# Side-chain replacements in a minibinder against a Corynebacterium DUF5067 protein

The target was a DUF5067 domain-containing protein from Corynebacterium.

Target sequence: MRTSLFATLILSATILSGCASNATTTNETLAGITQTLTIEAEEQSDFNPTFAEGTLHMGDFSITIVDSRTLAPGEPGNELGTTPVQAFWYDVTNHSDKIVTTSEFFSYFKAVQDNDPNLLNSLIAVFSPDPALEALELEEIKNGGTVRGAIAYELSDDITPVTLIARDPLAGTEYGRQEFPLGAPEHL

Starting binder: MRSPFASITLRSETENEKIYDAKDEDGNSYTVILEYNEDDNTYTFYVYDDETGDLVDEQQFKRYRR

Folding the sequences together gives this model.
């Protein structure tokens, strides 16, 4: 059984639980589908993850960025923050019988601001700009289902676009990247 | 293309650190370390390949209590 890398670890950061990881015992999710896995593994050989035009295609699931905005400190969604953040809302669609949650975003995306000639400036993620969506982050998405997630990133400056980079978290293979311009985080 | 971890098991825990044993679907073994820095309320992941000792992923995040 495939388990989301960071769904388990995000859980552990707020509660000491391996509940999602307990699903690791079902080789038959993989092996009990051995005949199906062989056929679907062959079909997965056509699988070429790409991130373009706001959508990450992973074969077994997809993630589409549906909104992006800058939130000032104290603004709704950034009430406890001390810096501006860039917030993203995204839809996760499960195309398979595997376990998929909206926390897949954190597994596959990094955020940077390209504002140093020598270094990528990787941004710290902040959970979450949307408490109602945060409450759903561990809920399993049905095959064919779509559930919205949200995440924010602390900005290192207020002018450089945020680049989302999609990649394999273990191999590092990049699937694509996209810039998202900053809004003016003005509140009266 | 590598899949996310197929299994992850808590190895040890202290006040500000959790260490996990993890395997991917190919059976490759990893050590995952989650550290919390209370000075700035920041969590950091480290993922190490157990065979090579290389750091293969590092990410940081915050989660505020409401």
């Amino acid at each position: 059984m495939r388990t989301s890398l960071f769904a388990t670890l995000i859980l552990s950061a707020t509660i000491l639980s391996g509940c999602a990881s307990n699903a690791t015992t079902t080789n038959e999710t993989l092996a009990g589908i051995t005949q199906t896995l062989t056929i679907e593994a062959e079909e997965q050989s056509d699988f070429n993850p790409t991130f373009a035009e706001g959508t990450l295609h992973m074969g077994d699931f997809s993630i589409t960025i549906v909104d992006s905005r800058t939130l000032a400190p104290g603004e709704p969604g950034n009430e406890l923050g001390t810096t501006p953040v860039q917030a993203f809302w995204y839809d996760v669609t499960n195309h398979s019988d595997k376990i998929v949650t909206t926390s897949e975003f954190f597994s596959y995306f990094k955020a940077v601001q390209d504002n140093d000639p020598n270094l990528l400036n990787s941004l710290i993620a902040v959970f979450s700009p949307d408490p109602a969506l945060e409450a759903l982050e561990l809920e399993e998405i049905k095959n064919g289902g779509t559930v919205r997630g949200a995440i924010a990133y602390e900005l290192s400056d207020d002018i450089t676009p945020v680049t989302l980079i999609a990649r394999d978290p273990l191999a590092g293979t990049e699937y694509g990247r996209q810039e998202f311009p900053l809004g003016a985080p003005e509140h009266l | 293309m590598r899949s996310p971890f197929a299994s992850i098991t808590l190895r040890s825990e202290t006040e500000n650190e959790k260490i996990y044993d993890a395997k991917d679907e190919d059976g490759n073994s990893y050590t995952v370390i989650l550290e919390y820095n209370e000075d700035d309320n920041t969590y950091t992941f480290y993922v190490y390949d157990d065979e090579t000792g290389d750091l293969v992923d590092e990410q940081q995040f915050k989660r505020y209590r409401r």

All structures and changes in binding described here were computed, and none was checked by experiment.

## 1. Q to E at position 60

Binder Q60, in the fifth strand, lay against target I124 and shared a backbone hydrogen bond with A125. With glutamate there, the modelled interface deteriorated sharply. The binder took a different pose, in which E60 only grazed A125. A new charge beside hydrophobic I124 may have disturbed the strand pairing in this background. The starting design remained the parent.

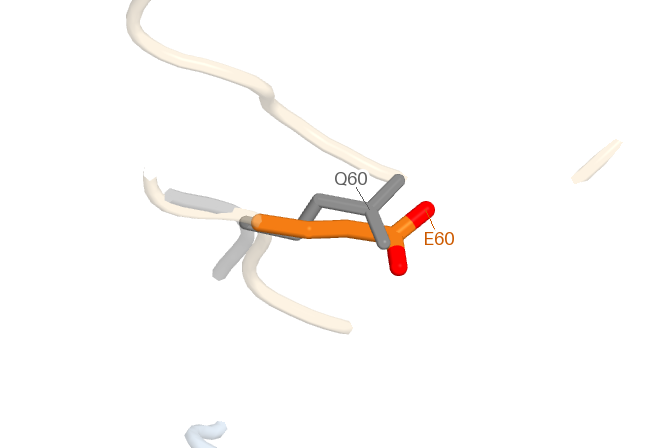
Q to E at position 60, with the parent laid onto the new pose, the old side chain gray and the new orange; target residues, blue in the close-ups, are too distant to appear here. Dashes in these pictures mark polar contacts in a single prediction; some don't hold up in repeat predictions, and the text doesn't count them.

## 2. M to Y at position 1

The binder's terminal methionine only brushed target F47. The replacement left the modelled interface about as good as before, and the parent stayed. In a shifted pose, Y1 rested on F47 and its backbone hydrogen-bonded to target D60. Binder S3 lost its hydrogen bond to target R2, and P4 and K18 lost packing, which may have cancelled the gains.

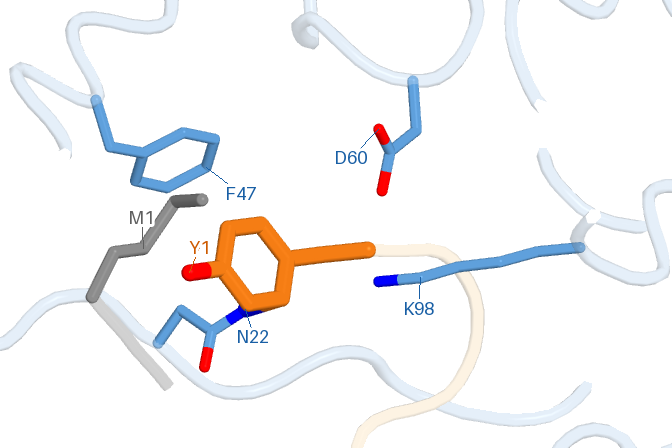
M to Y at position 1 with target F47 and D60, the parent laid onto the new pose.

## 3. E to A at position 13

E13, in the binder's first strand, had no persistent contact with the target. The modelled interface deteriorated severely, and the variant was dropped. No reliable pose emerged. The contacts offered no explanation, although alanine is a poor strand former and might have weakened the binder's own sheet.

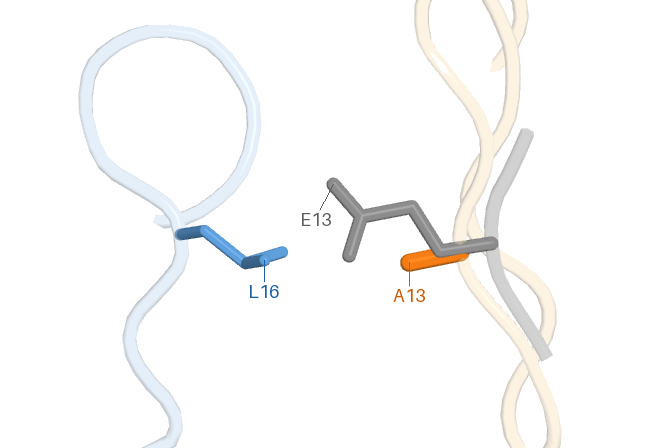
E to A at position 13 near target L16, the variant laid onto the parent's pose.

## 4. Q to H at position 60

Histidine replaced the binder glutamine that met target I124 and paired with the backbone of A125. A large deterioration of the modelled interface followed, leaving the parent in place. The variant could not be docked with confidence. Since both a ring and an acid had fared badly here, the starting design's pose seemed sensitive to changes in this pairing strand.

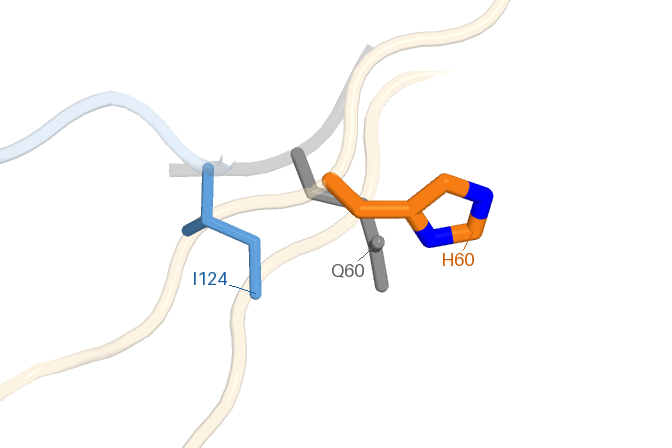
Q to H at position 60 beside target I124, the variant laid onto the parent's pose.

## 5. P to T at position 4

P4, in the binder's N-terminal loop, sat against target R2 and Y108. Threonine made little difference to the modelled interface and was not kept. The pose shifted, and T4 made only glancing contacts, including those with R2 and Y108. Binder Y64 gained a backbone hydrogen bond with target F127, perhaps compensating for looser packing at the N-terminus.

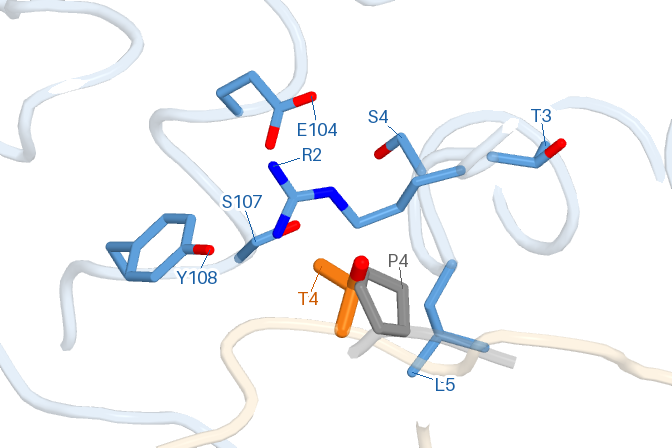
P to T at position 4 among target R2, E104 and Y108.

## 6. Y to I at position 43

Y43, in the binder's fourth strand, packed against A13 in the target's N-terminal helix and hydrogen-bonded to its backbone. The modelled interface deteriorated greatly, so the parent was retained. I43 lay against target F127 in a different pose. Isoleucine has neither tyrosine's reach nor its hydroxyl, and probably could not hold the helix in the same way.

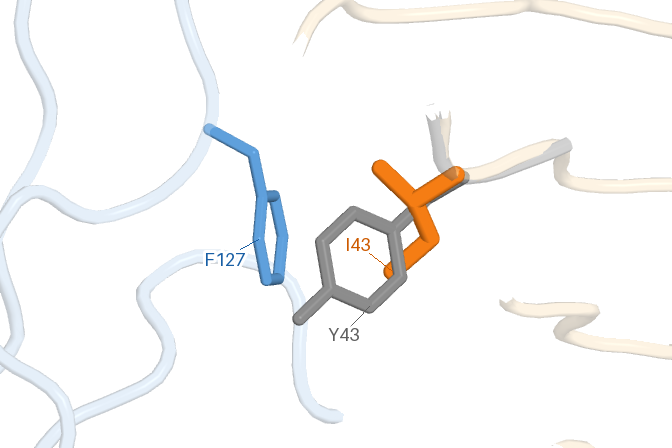
Y to I at position 43 with target F127, the parent laid onto the new pose.

## 7. P to L at position 4

Leucine took the place of the binder proline that touched target R2 and Y108. The modelled interface was essentially unchanged, as was the parent. L4 nestled among target L5, Y108 and P169, while neighbouring contacts were both gained and lost. Taken with the threonine variant, this suggested that neither proline's rigidity nor extra hydrophobic bulk mattered much here.

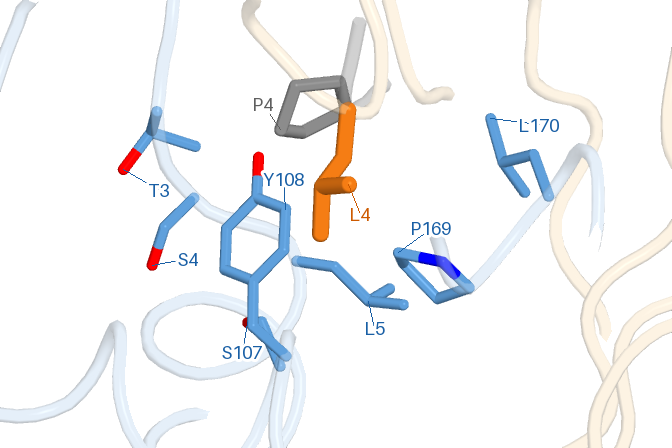
P to L at position 4 with target L5, Y108 and P169.

## 8. S to G at position 3

Binder S3, in the same loop, packed against target R2 and hydrogen-bonded to it. Removing its side chain improved the modelled interface, and this variant became the parent. The pose shifted, with the G3 backbone hydrogen-bonding to E104 and Y108 on a target helix. Binder R2 also reached target K98, while P4, F5 and K18 each gave up some packing. Glycine's small size and conformational freedom probably let the backbone approach the helix.

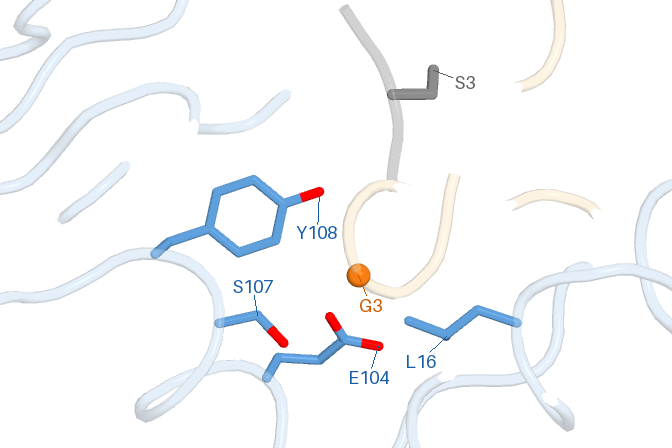
S to G at position 3 with target E104, S107 and Y108, the parent laid onto the new pose.

## 9. R to N at position 63

R63, in the binder's fifth strand, formed salt bridges with target E134 and E137 and packed against L5 and F127. The modelled interface deteriorated markedly, and the variant was discarded. In the different pose that resulted, N63 retained only the F127 contact. A short, neutral amide was probably no substitute for a long cation facing two helical glutamates.

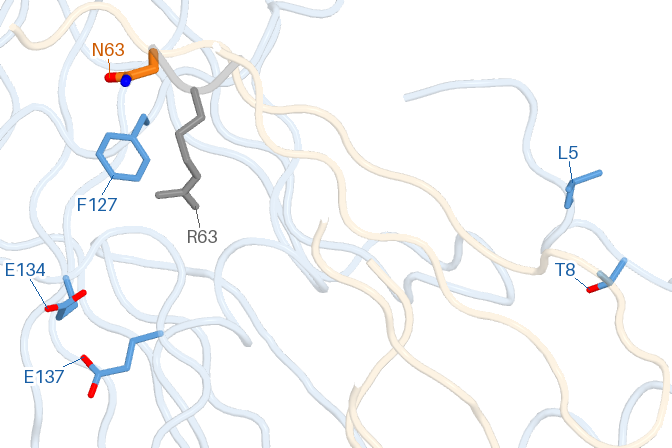
R to N at position 63 with target F127, E134 and E137.

## 10. E to K at position 15, E to D at position 25 and Y to F at position 36

In the parent, loop residue E15 skimmed target R2, loop residue E25 formed a salt bridge with target K98, and Y36 in the third strand leaned on target R2. Together the replacements caused a steep deterioration of the modelled interface and were not carried forward. No dependable pose was found. Lysine might have repelled the arginine, aspartate might have fallen short of K98, or the tyrosine hydroxyl might have been needed, but these effects could not be separated.

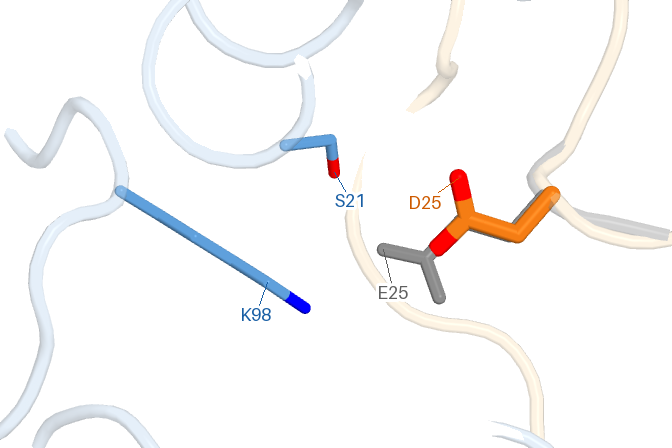
E to D at position 25 near target S21 and K98, the variant laid onto the parent's pose.

## 11. R to E at position 65

R65, in the binder's C-terminal tail, formed a salt bridge with target E134. With the charge reversed, the modelled interface improved, giving a new parent. E65 had no lasting target contact, but the pose shifted and binder F45 came to rest on target L9. The arginine's salt bridge was evidently dispensable, perhaps because R63 already served E134. The contacts did not fully account for the gain.

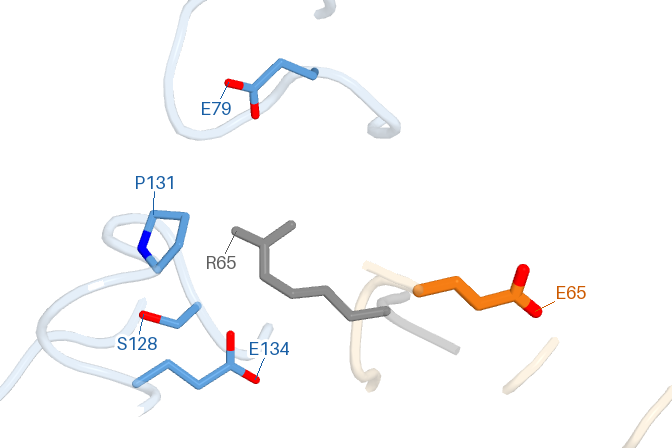
R to E at position 65 with target E79, P131 and E134.

## 12. A to Q at position 6

A6, in the binder's first strand, made no regular contact with the target. Glutamine brought a large deterioration of the modelled interface, and the parent stood. Q6 just reached target G18 in a shifted pose. Binder G3 lost its hydrogen bond to target E104, and F45 left target L9, although binder M1, Y64 and R66 found new partners, the last pairing with target E79. The longer side chain may have crowded the target's N-terminal segment.

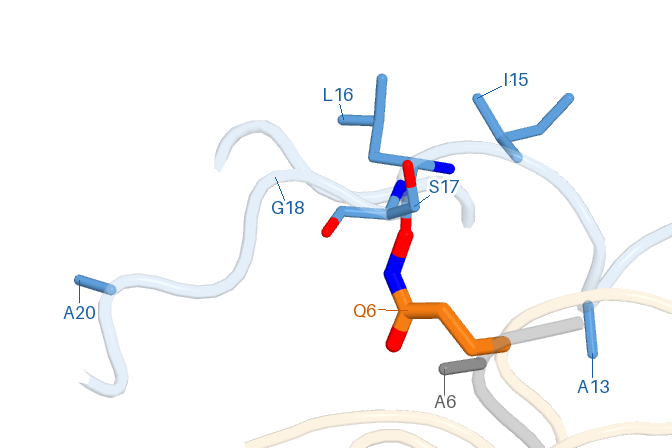
A to Q at position 6 beside target L16, S17 and G18.

## 13. E to R at position 17

Binder E17, in the second strand, had no stable partner on the target. The modelled interface neither improved nor deteriorated appreciably, so the parent was kept. R17 found no partner either, which probably explained why the charge mattered so little. As the pose shifted, binder Y43 met target L5 and R66 paired with target E79, while G3 let go of target E104.

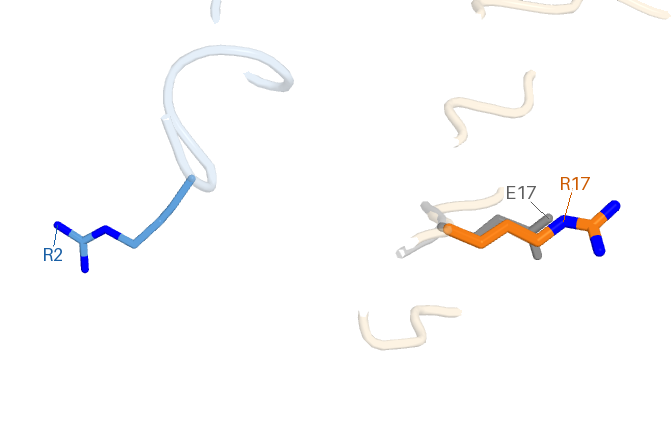
E to R at position 17 near target R2.

## 14. F to M at position 45, V to I at position 47 and Q to E at position 60

In the binder's fourth strand, F45 packed against target L9 and V47 lightly touched L170. Binder Q60 still met target I124 and A125. This combination improved the modelled interface, and all three replacements entered the parent.

M45 only grazed target F106, whereas I47 packed against L170, plausibly helped by its extra carbon. E60 preserved the glutamine's contacts. Binder D57 gained a salt bridge with target K110, the E58 backbone hydrogen-bonded to that lysine, and R66 paired with target E79. No replacement could be credited individually. Glutamate at position 60 had been damaging alone in the starting design, so its effect apparently depended on the surrounding sequence.

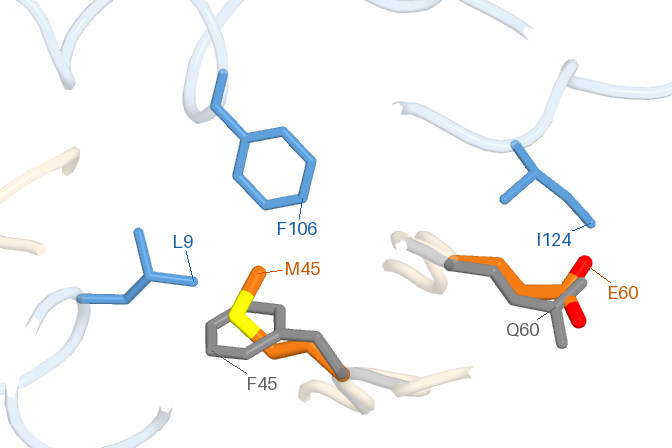
Q to E at position 60 and F to M at position 45, with target L9, F106 and I124.

## 15. M to Y at position 1, K to I at position 23 and T to V at position 42

Binder M1 now shared a backbone hydrogen bond with target L9, while strand residues K23 and T42 had no consistent target contacts. The modelled interface held roughly level, and the variant was not adopted. Y1 packed against target S107 and hydrogen-bonded to it, I23 stayed out of contact, and V42 brushed target I124. The terminus seemed once again to have exchanged one partner for another.

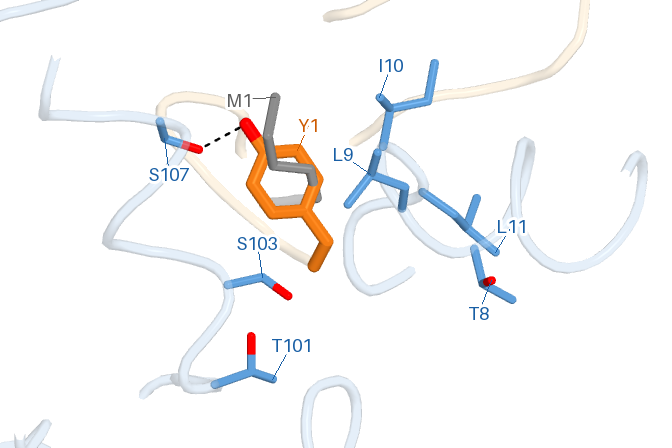
M to Y at position 1 with target L9 and S107.

## The final design and what the target favors

The best design was variant 14, which carried S to G at position 3, F to M at position 45, V to I at position 47, Q to E at position 60 and R to E at position 65. Its interface was predicted with confidence and was far better than the starting one.

Final binder: MRGPFASITLRSETENEKIYDAKDEDGNSYTVILEYNEDDNTYTMYIYDDETGDLVDEQEFKRYER

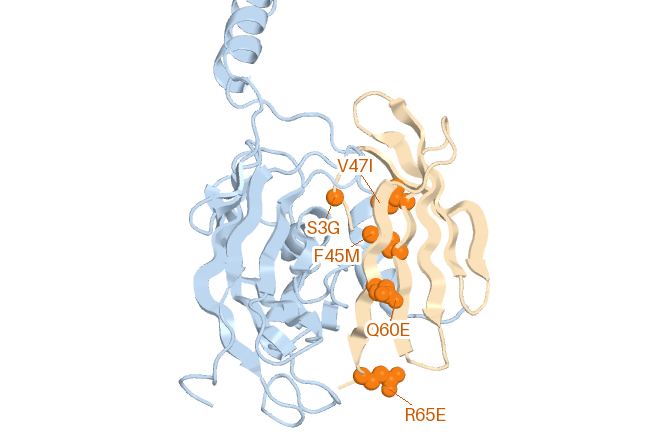
The final complex, with the target pale blue, the binder pale orange and the side chains that differ from the start shown as orange spheres.

The predictions favored a binder built around its fifth strand, with the backbone at positions 60 and 62 pairing with target A125 and F127. Aromatic F61 lay against target F106 and F127, and Y64 against L80 and V126. Complementary charges flanked this pairing: binder D57 faced target K110 and R167, K62 faced E154, R63 faced E134 and E137, and R66 faced E79. Of these side chains, only R63 was tested, and the result favored keeping a long, basic residue there.

Elsewhere, the models favored glycine at binder position 3, against target Y108, and placed nonpolar or aromatic side chains at positions 4, 5, 30, 47 and 56 around target L170. Binder E25 paired with target K98. Positions 1, 4 and 17 tolerated the replacements tried, and position 65 did better with glutamate than arginine.

The predictions argued against isoleucine at binder position 43, asparagine at 63, histidine at 60 and the combined replacements at 15, 25 and 36. Glutamate at 60 was accepted only alongside other changes. They also disfavored glutamine at 6 and alanine at 13, so a residue without steady target contacts was not necessarily free to change.